# Editing a minibinder against Zobellella FliL

The target was FliL, a flagellar protein from Zobellella, and the sequence used may represent one domain of it. The site was mainly a helical surface, bordered by strand and loop residues.

Target sequence: MANDLIMPRVAWYKRKWIWVLLFLVLAGGAGGAAWWWLQPEEAPLSEQEVQDNKALYVGMSRPFIFSVPGGVRDRLVQIEVQLLVRGTADEGKAKQHLPLLESTLLTVFSRQTADNYLTADGKDAVRQEALDELNHVMVEVLEQRLIEKVLFTGIVMQ

The starting design was a 63-residue minibinder that met this surface with two helices.

Starting sequence: DPPPSPAEQQLIEQLEELAEEARGNMTPAAKRAFAKQFRRFAQRYPAARERLERAMRRLGLID

Folding the sequences together gives this model.
């Protein structure tokens, strides 16, 4: 009559299998987490990615000093320039070719009339012409448009 | 031909100095670009044409 109540054998056996299942779940979970952890996870934006998209300014080694026709007499002009490039790779290329970029700017700036430096519209036209010529030269040399913008950080005319 | 003015001489000296700074590490394309700049200056400043042509040969920008 009491043989049907031998619960420890069945309960004990099922409890053992529950522990085995728990162990398999933990092992599978740990293995899945390890496998997932070993995958290359996308990290936060790397310093390299931020710097490759970063606006960088390349300054000229010296101000441009030259004379332009000013009607009755020539006018002496001094211009300080910075070039806007994107990323450290393009900054390095601009610095590597700095003498060529400077000679290109010298040619563009020195062929203008003094009137182009007296008005905002004239200065905008000179900046745009300089940008186009710089990138034209860089396409000829590097097959790449390198310069995004030309900035006048100082202009003095006498 | 009169000699170049002091302002023209200064501009030409700047161009020559820039080409000298690039010398020795120029690709053939960079040499052509510099030679183009020197020719533009020779057209603009005829009094300095012979000086600019000598400078181009000295710097190895032309044959």
């Amino acid at each position: 009559m009491a043989n049907d109540l031998i619960m420890p054998r069945v309960a004990w056996y099922k409890r053992k299998w529950i522990w085995v299942l728990l162990f398999l779940v933990l092992a599978g979970g740990a293995g899945g987490a390890a496998w997932w952890w070993l995958q290359p996870e996308e990290a936060p934006l790397s310093e390299q990615e931020v710097q490759d998209n970063k606006a960088l300014y390349v300054g000229m080694s010296r101000p441009f000093i030259f004379s332009v026709p000013g009607g009755v007499r020539d006018r002496l002009v001094q211009i300080e320039v910075q070039l806007l490039v994107r990323g450290t790779a393009d900054e390095g290329k601009a610095k590597q070719h700095l003498p060529l970029l400077e000679s290109t700017l010298l040619t563009v700036f020195s062929r203008q009339t003094a009137d182009n430096y007296l008005t905002a519209d004239g200065k905008d036209a000179v900046r745009q012409e300089a940008l186009d010529e710089l990138n034209h030269v860089m396409v000829e040399v590097l097959e790449q448009r390198l310069i995004e913008k030309v900035l006048f950080t100082g202009i003095v005319m006498q | 031909d009169p000699p170049p003015s002091p302002a023209e001489q200064q501009l030409i000296e700047q161009l020559e100095e820039l080409a000298e700074e690039a010398r020795g590490n120029m690709t053939p394309a960079a040499k052509r670009a510099f030679a183009k700049q020197f020719r533009r200056f020779a057209q603009r400043y005829p009094a300095a044409r012979e000086r600019l042509e000598r400078a181009m040969r000295r710097l190895g920008l032309i044959d």

All structures and changes in binding described here were computed, and none was checked by measurement. Each mutant was made from the working design, the best so far, and compared with it.

## Leucine 18 to alanine

Changing leucine 18 to alanine, in the binder's first helix, sent computed binding sharply down. Leu18 had rested against the target's Glu102 and Ser103, whereas alanine touched only Pro99. A lone methyl group probably left this space underfilled. The starting sequence remained the working design.

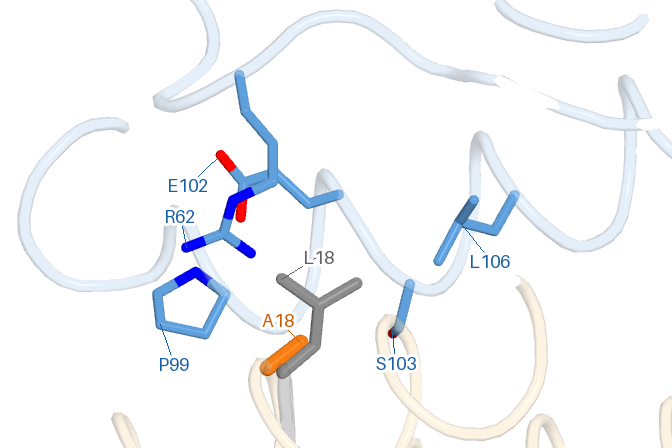
Leucine 18 to alanine, with the old side chain gray, the new one orange, and target residues including Pro99, Glu102 and Ser103 blue. Only one of the repeated predictions is pictured each time, with dashes for its possible hydrogen bonds; the text goes by what most predictions agree on, which may be fewer bonds.

## Arginine 40 to glutamate

Replacing arginine 40 with glutamate, in the second helix, was predicted to stabilize the complex. Arg40 had formed a salt bridge with the target's Glu133 but sat near the target's Arg111, another positive charge. Glu40 paired with Arg111 instead, and the binder's Arg44 gained a hydrogen bond to the backbone of target Thr107. Turning repulsion into attraction plausibly outweighed the contacts given up. This mutant became the working design.

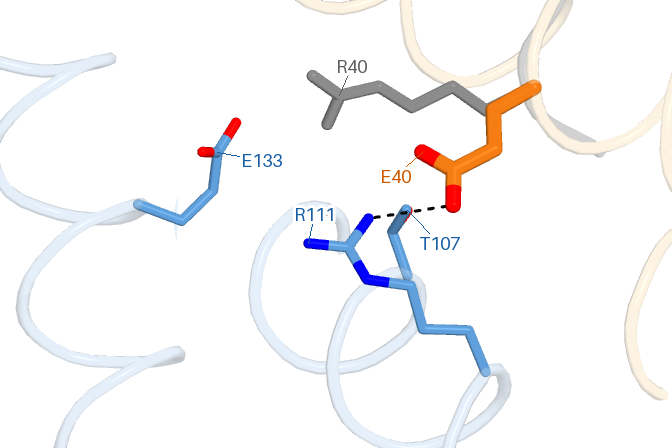
Arginine 40 to glutamate, shown with target Thr107, Arg111 and Glu133.

## Arginine 44 to valine

With arginine 44 changed to valine, predicted binding was much weaker. From the second helix, Arg44 had hydrogen-bonded to the target's Thr107 backbone and to both backbone and side chain of Ser110, while lying against Arg111. Valine is short and has no side-chain hydrogen-bond donor, which likely explains why it made no lasting contact. The edit was dropped.

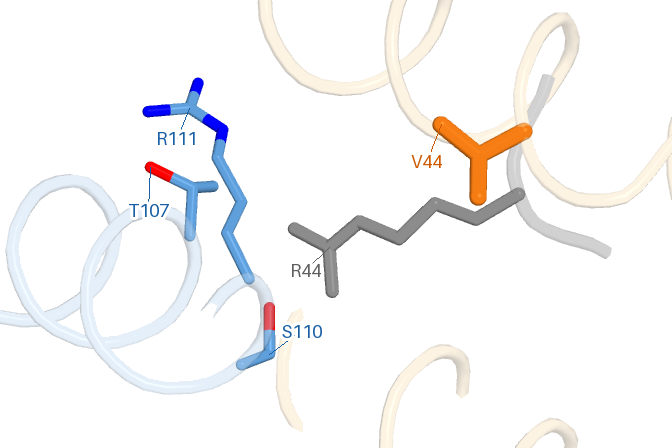
Arginine 44 to valine, beside target Thr107, Ser110 and Arg111.

## Alanine 7 to valine and glutamine 14 to arginine

The mutant combining alanine 7 to valine and glutamine 14 to arginine scored above the working design. Both positions lay in the first helix. Ala7 had only grazed the target's Ser67, while the larger valine met hydrophobic Phe66 and Leu76.

Gln14 had hydrogen-bonded to the backbone of target Ile65. Arg14 exchanged this for a hydrogen bond to Ser61 and a salt bridge with Glu102, keeping contact with Leu106 but also lying against positively charged Arg62. Either the nonpolar contact or the new polar pairings could have helped, as neither edit was tried alone. Both joined Glu40 in the working design.

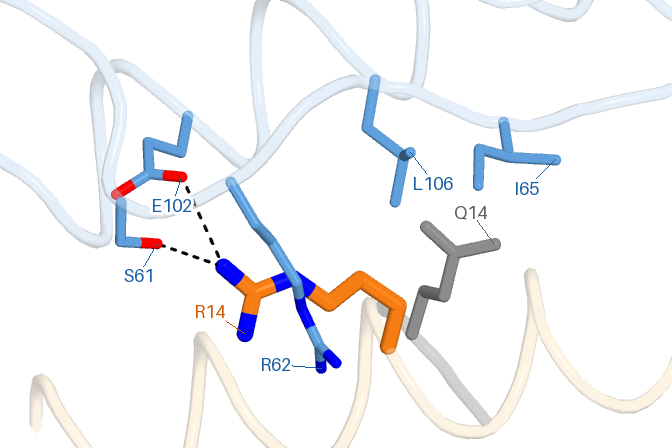
Glutamine 14 to arginine, with target Ser61, Arg62, Ile65, Glu102 and Leu106.

## Lysine 36 to arginine

Exchanging lysine 36 for arginine left computed binding about level. This second-helix residue switched its salt bridge from the target's Glu133 to Glu140, apparently trading one pairing for a comparable one. Lysine was retained.

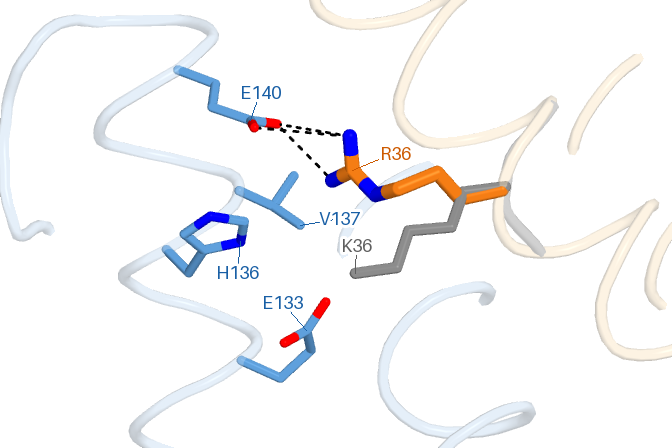
Lysine 36 to arginine, near target Glu133, His136, Val137 and Glu140.

## Leucine 18 to phenylalanine and glutamate 40 to isoleucine

Together, leucine 18 to phenylalanine and glutamate 40 to isoleucine were predicted to be severely damaging. Phe18 kept leucine's contacts with target Pro99, Glu102 and Ser103 and added Leu106. Ile40 touched the target's Thr107 but could not form the salt bridge with Arg111. Losing that charge pair was a plausible cause, though the rigid aromatic ring may also have fitted poorly. Neither edit was kept.

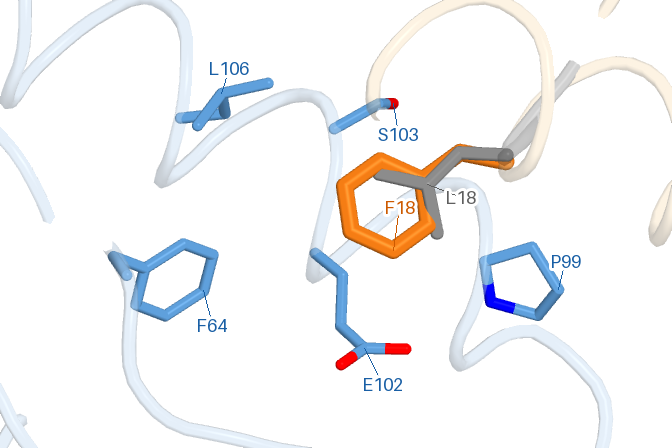
Leucine 18 to phenylalanine, among target Phe64, Pro99, Glu102, Ser103 and Leu106.

## Alanine 30 to isoleucine and alanine 33 to valine

Alanine 30 to isoleucine, paired with alanine 33 to valine, made little difference to predicted binding. In the second helix, Ile30 settled against target Leu100 and Val141, which alanine had only brushed. Val33 added Leu100 to an existing contact with Val137. Losses elsewhere, including the hydrogen bond from binder Asn25 to target His97, may have offset the extra hydrophobic contact. Both alanines stayed.

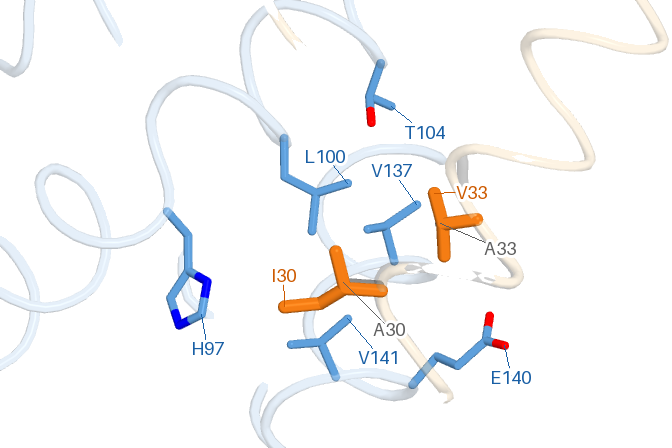
Alanine 30 to isoleucine and alanine 33 to valine, with target residues including Leu100, Val137 and Val141.

## Leucine 11 to valine

Shortening leucine 11 to valine was predicted to be tolerated, without a gain. In the first helix, valine still reached the target's Phe66 and Leu106 but no longer Ser110, suggesting that the hydrophobic partners mattered more. Leu11 remained in the working design.

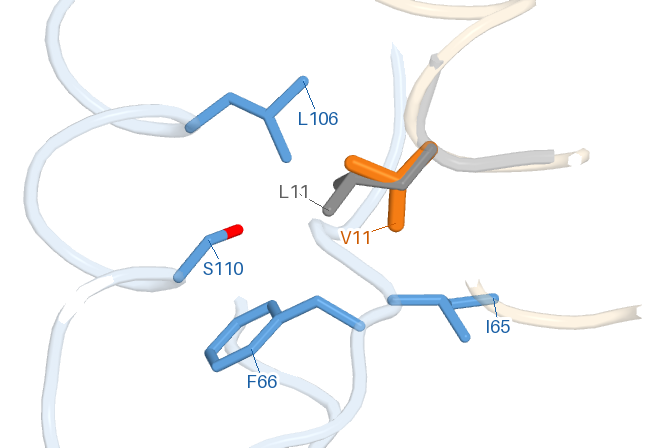
Leucine 11 to valine, next to target Ile65, Phe66, Leu106 and Ser110.

## Leucine 18 to arginine and alanine 30 to asparagine

Computed binding went down when leucine 18 became arginine and alanine 30 became asparagine. Arg18 kept leucine's contacts and formed a salt bridge with target Glu102, but came near the like-charged Arg62. Meanwhile, the binder's Arg14 lost its bonds to target Glu102 and Ser61, so the two binder arginines may have competed. Asn30, like alanine, only skimmed the target, although its share of the effect was not isolated. The pair was discarded.

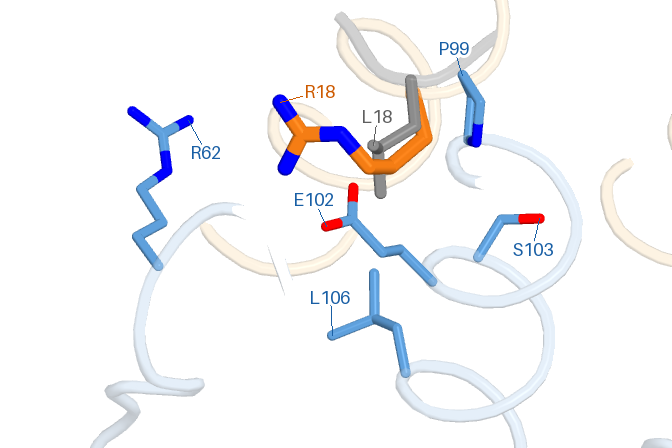
Leucine 18 to arginine, with target Arg62, Pro99, Glu102, Ser103 and Leu106.

## Leucine 11 to tryptophan and alanine 22 to glycine

A mutant carrying leucine 11 to tryptophan and alanine 22 to glycine scored below the working design. Trp11 added the target's Phe109 to leucine's contacts, but binder Val7 lost target Leu76, and binder Leu18 lost target Pro99. Position 22 stayed at the fringe of Pro99. The bulky ring may have displaced the first helix, or flexible glycine may have loosened it. Neither edit was carried forward.

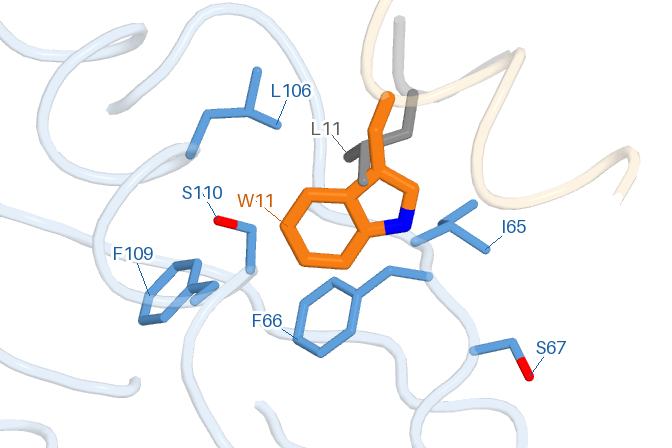
Leucine 11 to tryptophan, with target residues including Phe66, Leu106, Phe109 and Ser110.

## Glutamate 21 to alanine and phenylalanine 41 to isoleucine

Changing glutamate 21 to alanine and phenylalanine 41 to isoleucine barely moved predicted binding. In the first helix, Ala21 preserved glutamate's contact with target Pro99. In the second, Phe41 had lain against the target's Leu106 and Thr107, whereas isoleucine only grazed Ser110. The contacts did not clearly explain why this cost so little. The working design was unchanged.

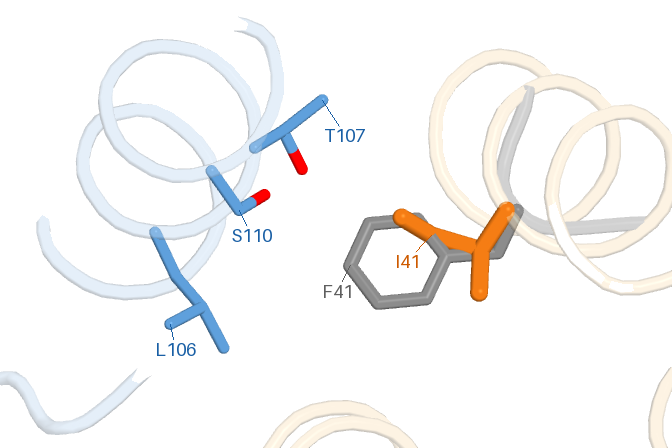
Phenylalanine 41 to isoleucine, shown with target Leu106, Thr107 and Ser110.

## Alanine 22 to serine and phenylalanine 41 to isoleucine

The combination of alanine 22 to serine and phenylalanine 41 to isoleucine scored about even with the working design. Serine, like alanine, made only glancing contact with target Pro99. Ile41 again gave up the target's Leu106 and Thr107, while the binder's Glu40 gained contact with Thr107, perhaps compensating in part. Neither edit was adopted.

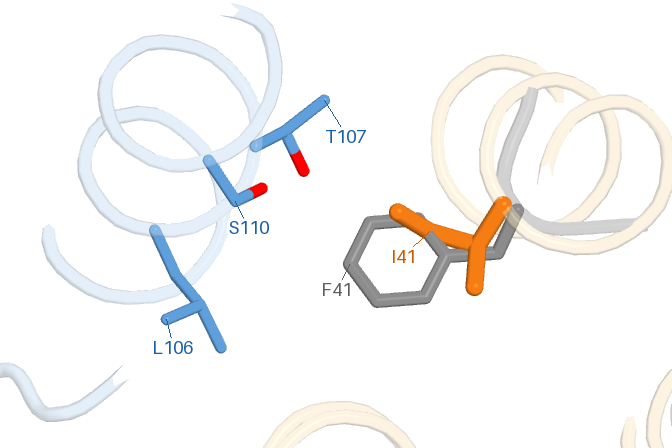
Phenylalanine 41 to isoleucine in this mutant, beside target Leu106, Thr107 and Ser110.

## Alanine 22 to serine

On its own, alanine 22 to serine was predicted to be neutral. Serine brushed the target's Leu100 as well as Pro99, but its hydroxyl gained no hydrogen bond to the target. Such a marginal contact probably contributed little, and alanine stayed.

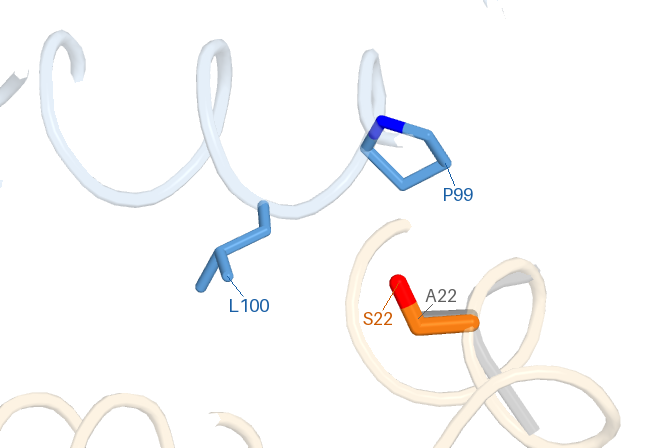
Alanine 22 to serine, near target Pro99 and Leu100.

## Alanine 30 to isoleucine and glutamine 37 to histidine

Computed binding held roughly steady with alanine 30 changed to isoleucine and glutamine 37 to histidine. Ile30 again rested against target Leu100 and Val141. In the second helix, Gln37 had hydrogen-bonded to the target's Ser103 and Thr104. Histidine kept the bond to Ser103 and lay against Thr104 and Thr107, so it appeared to be a workable polar substitute. The edits were not retained.

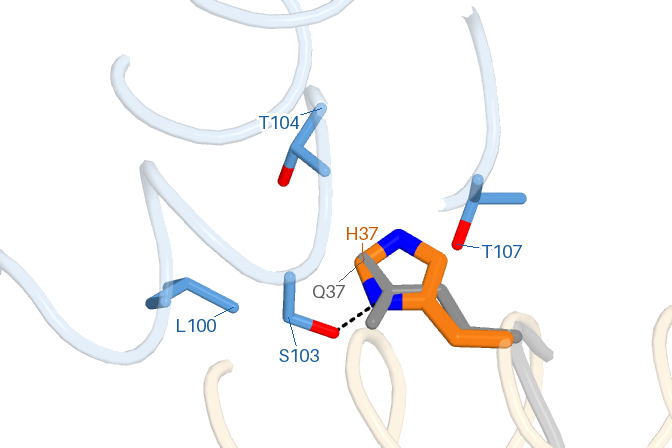
Glutamine 37 to histidine, with target Leu100, Ser103, Thr104 and Thr107.

## Phenylalanine 41 to isoleucine

Alone, phenylalanine 41 to isoleucine scored much like the working design. Contact with target Leu106 and Thr107 again gave way to a light touch on Ser110, while binder Glu40 met target Thr107. This agreed with both paired mutants and suggested that the aromatic ring was dispensable. With no gain, phenylalanine was kept.

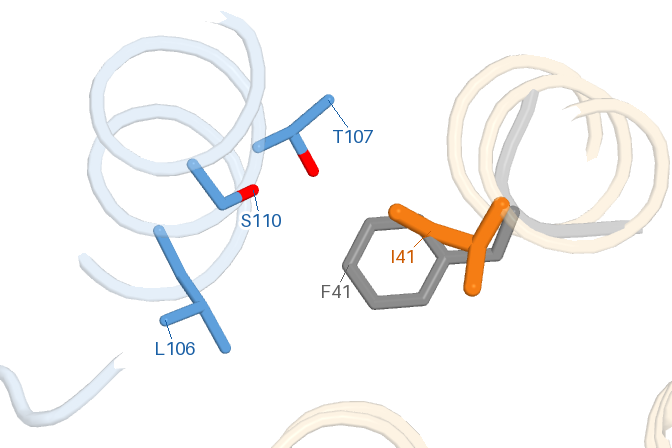
Phenylalanine 41 to isoleucine as a single edit, with target Leu106, Thr107 and Ser110.

## Serine 5 to threonine

Swapping serine 5 for threonine had no appreciable effect on predicted binding. Neither side chain at this loop position made sustained contact with the target, which probably explains the result. The working design kept serine.

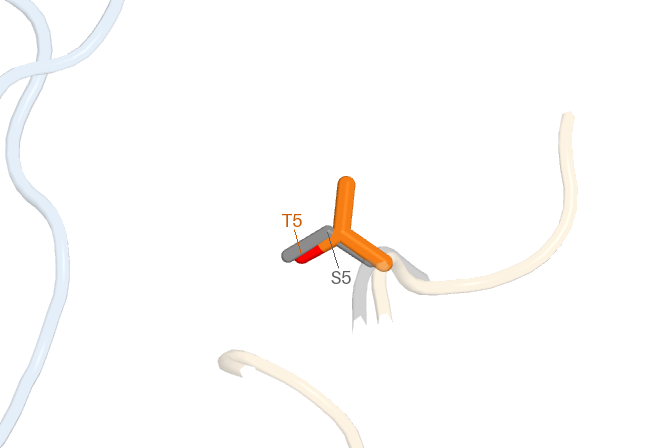
Serine 5 to threonine, with no target residue close enough to be drawn.

## The final design

The best design carried alanine 7 to valine, glutamine 14 to arginine and arginine 40 to glutamate. It scored far above the starting design, and its interface was predicted with confidence.

Final sequence: DPPPSPVEQQLIERLEELAEEARGNMTPAAKRAFAKQFREFAQRYPAARERLERAMRRLGLID

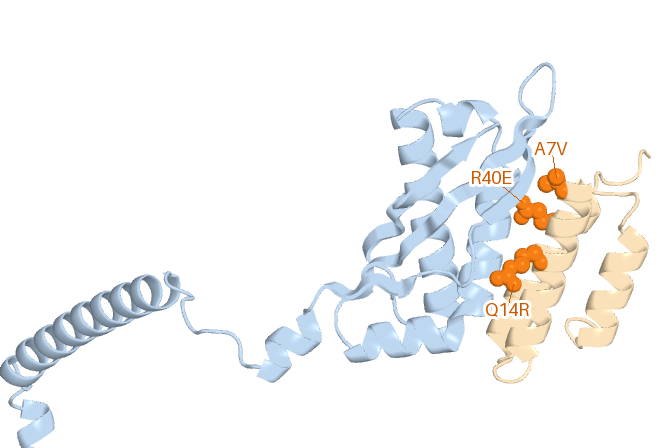
The whole final complex, with the target pale blue, the binder pale orange, and side chains that differ from the start as orange spheres.

## What FliL wants from a binder

The predictions favored leucine at binder position 18, against target Pro99, Glu102 and Ser103. They also favored an acidic side chain at 40, facing target Arg111, and the long, hydrogen-bonding arginine at 44, reaching target Thr107 and Ser110. Valine at 7 and arginine at 14 were favored as a pair, the former meeting target Phe66 and Leu76 and the latter Ser61 and Glu102.

Binder position 11 accepted leucine or valine, 36 lysine or arginine, and 41 phenylalanine or isoleucine. Larger hydrophobic side chains at 30 and 33 brought no predicted gain, so more contact was not enough by itself.

The clearest choices to avoid were alanine at 18, valine at 44 and arginine at 40. The predictions also disfavored Phe18 with Ile40, Arg18 with Asn30, and Trp11 with Gly22, although they did not establish which edit in each pair was responsible.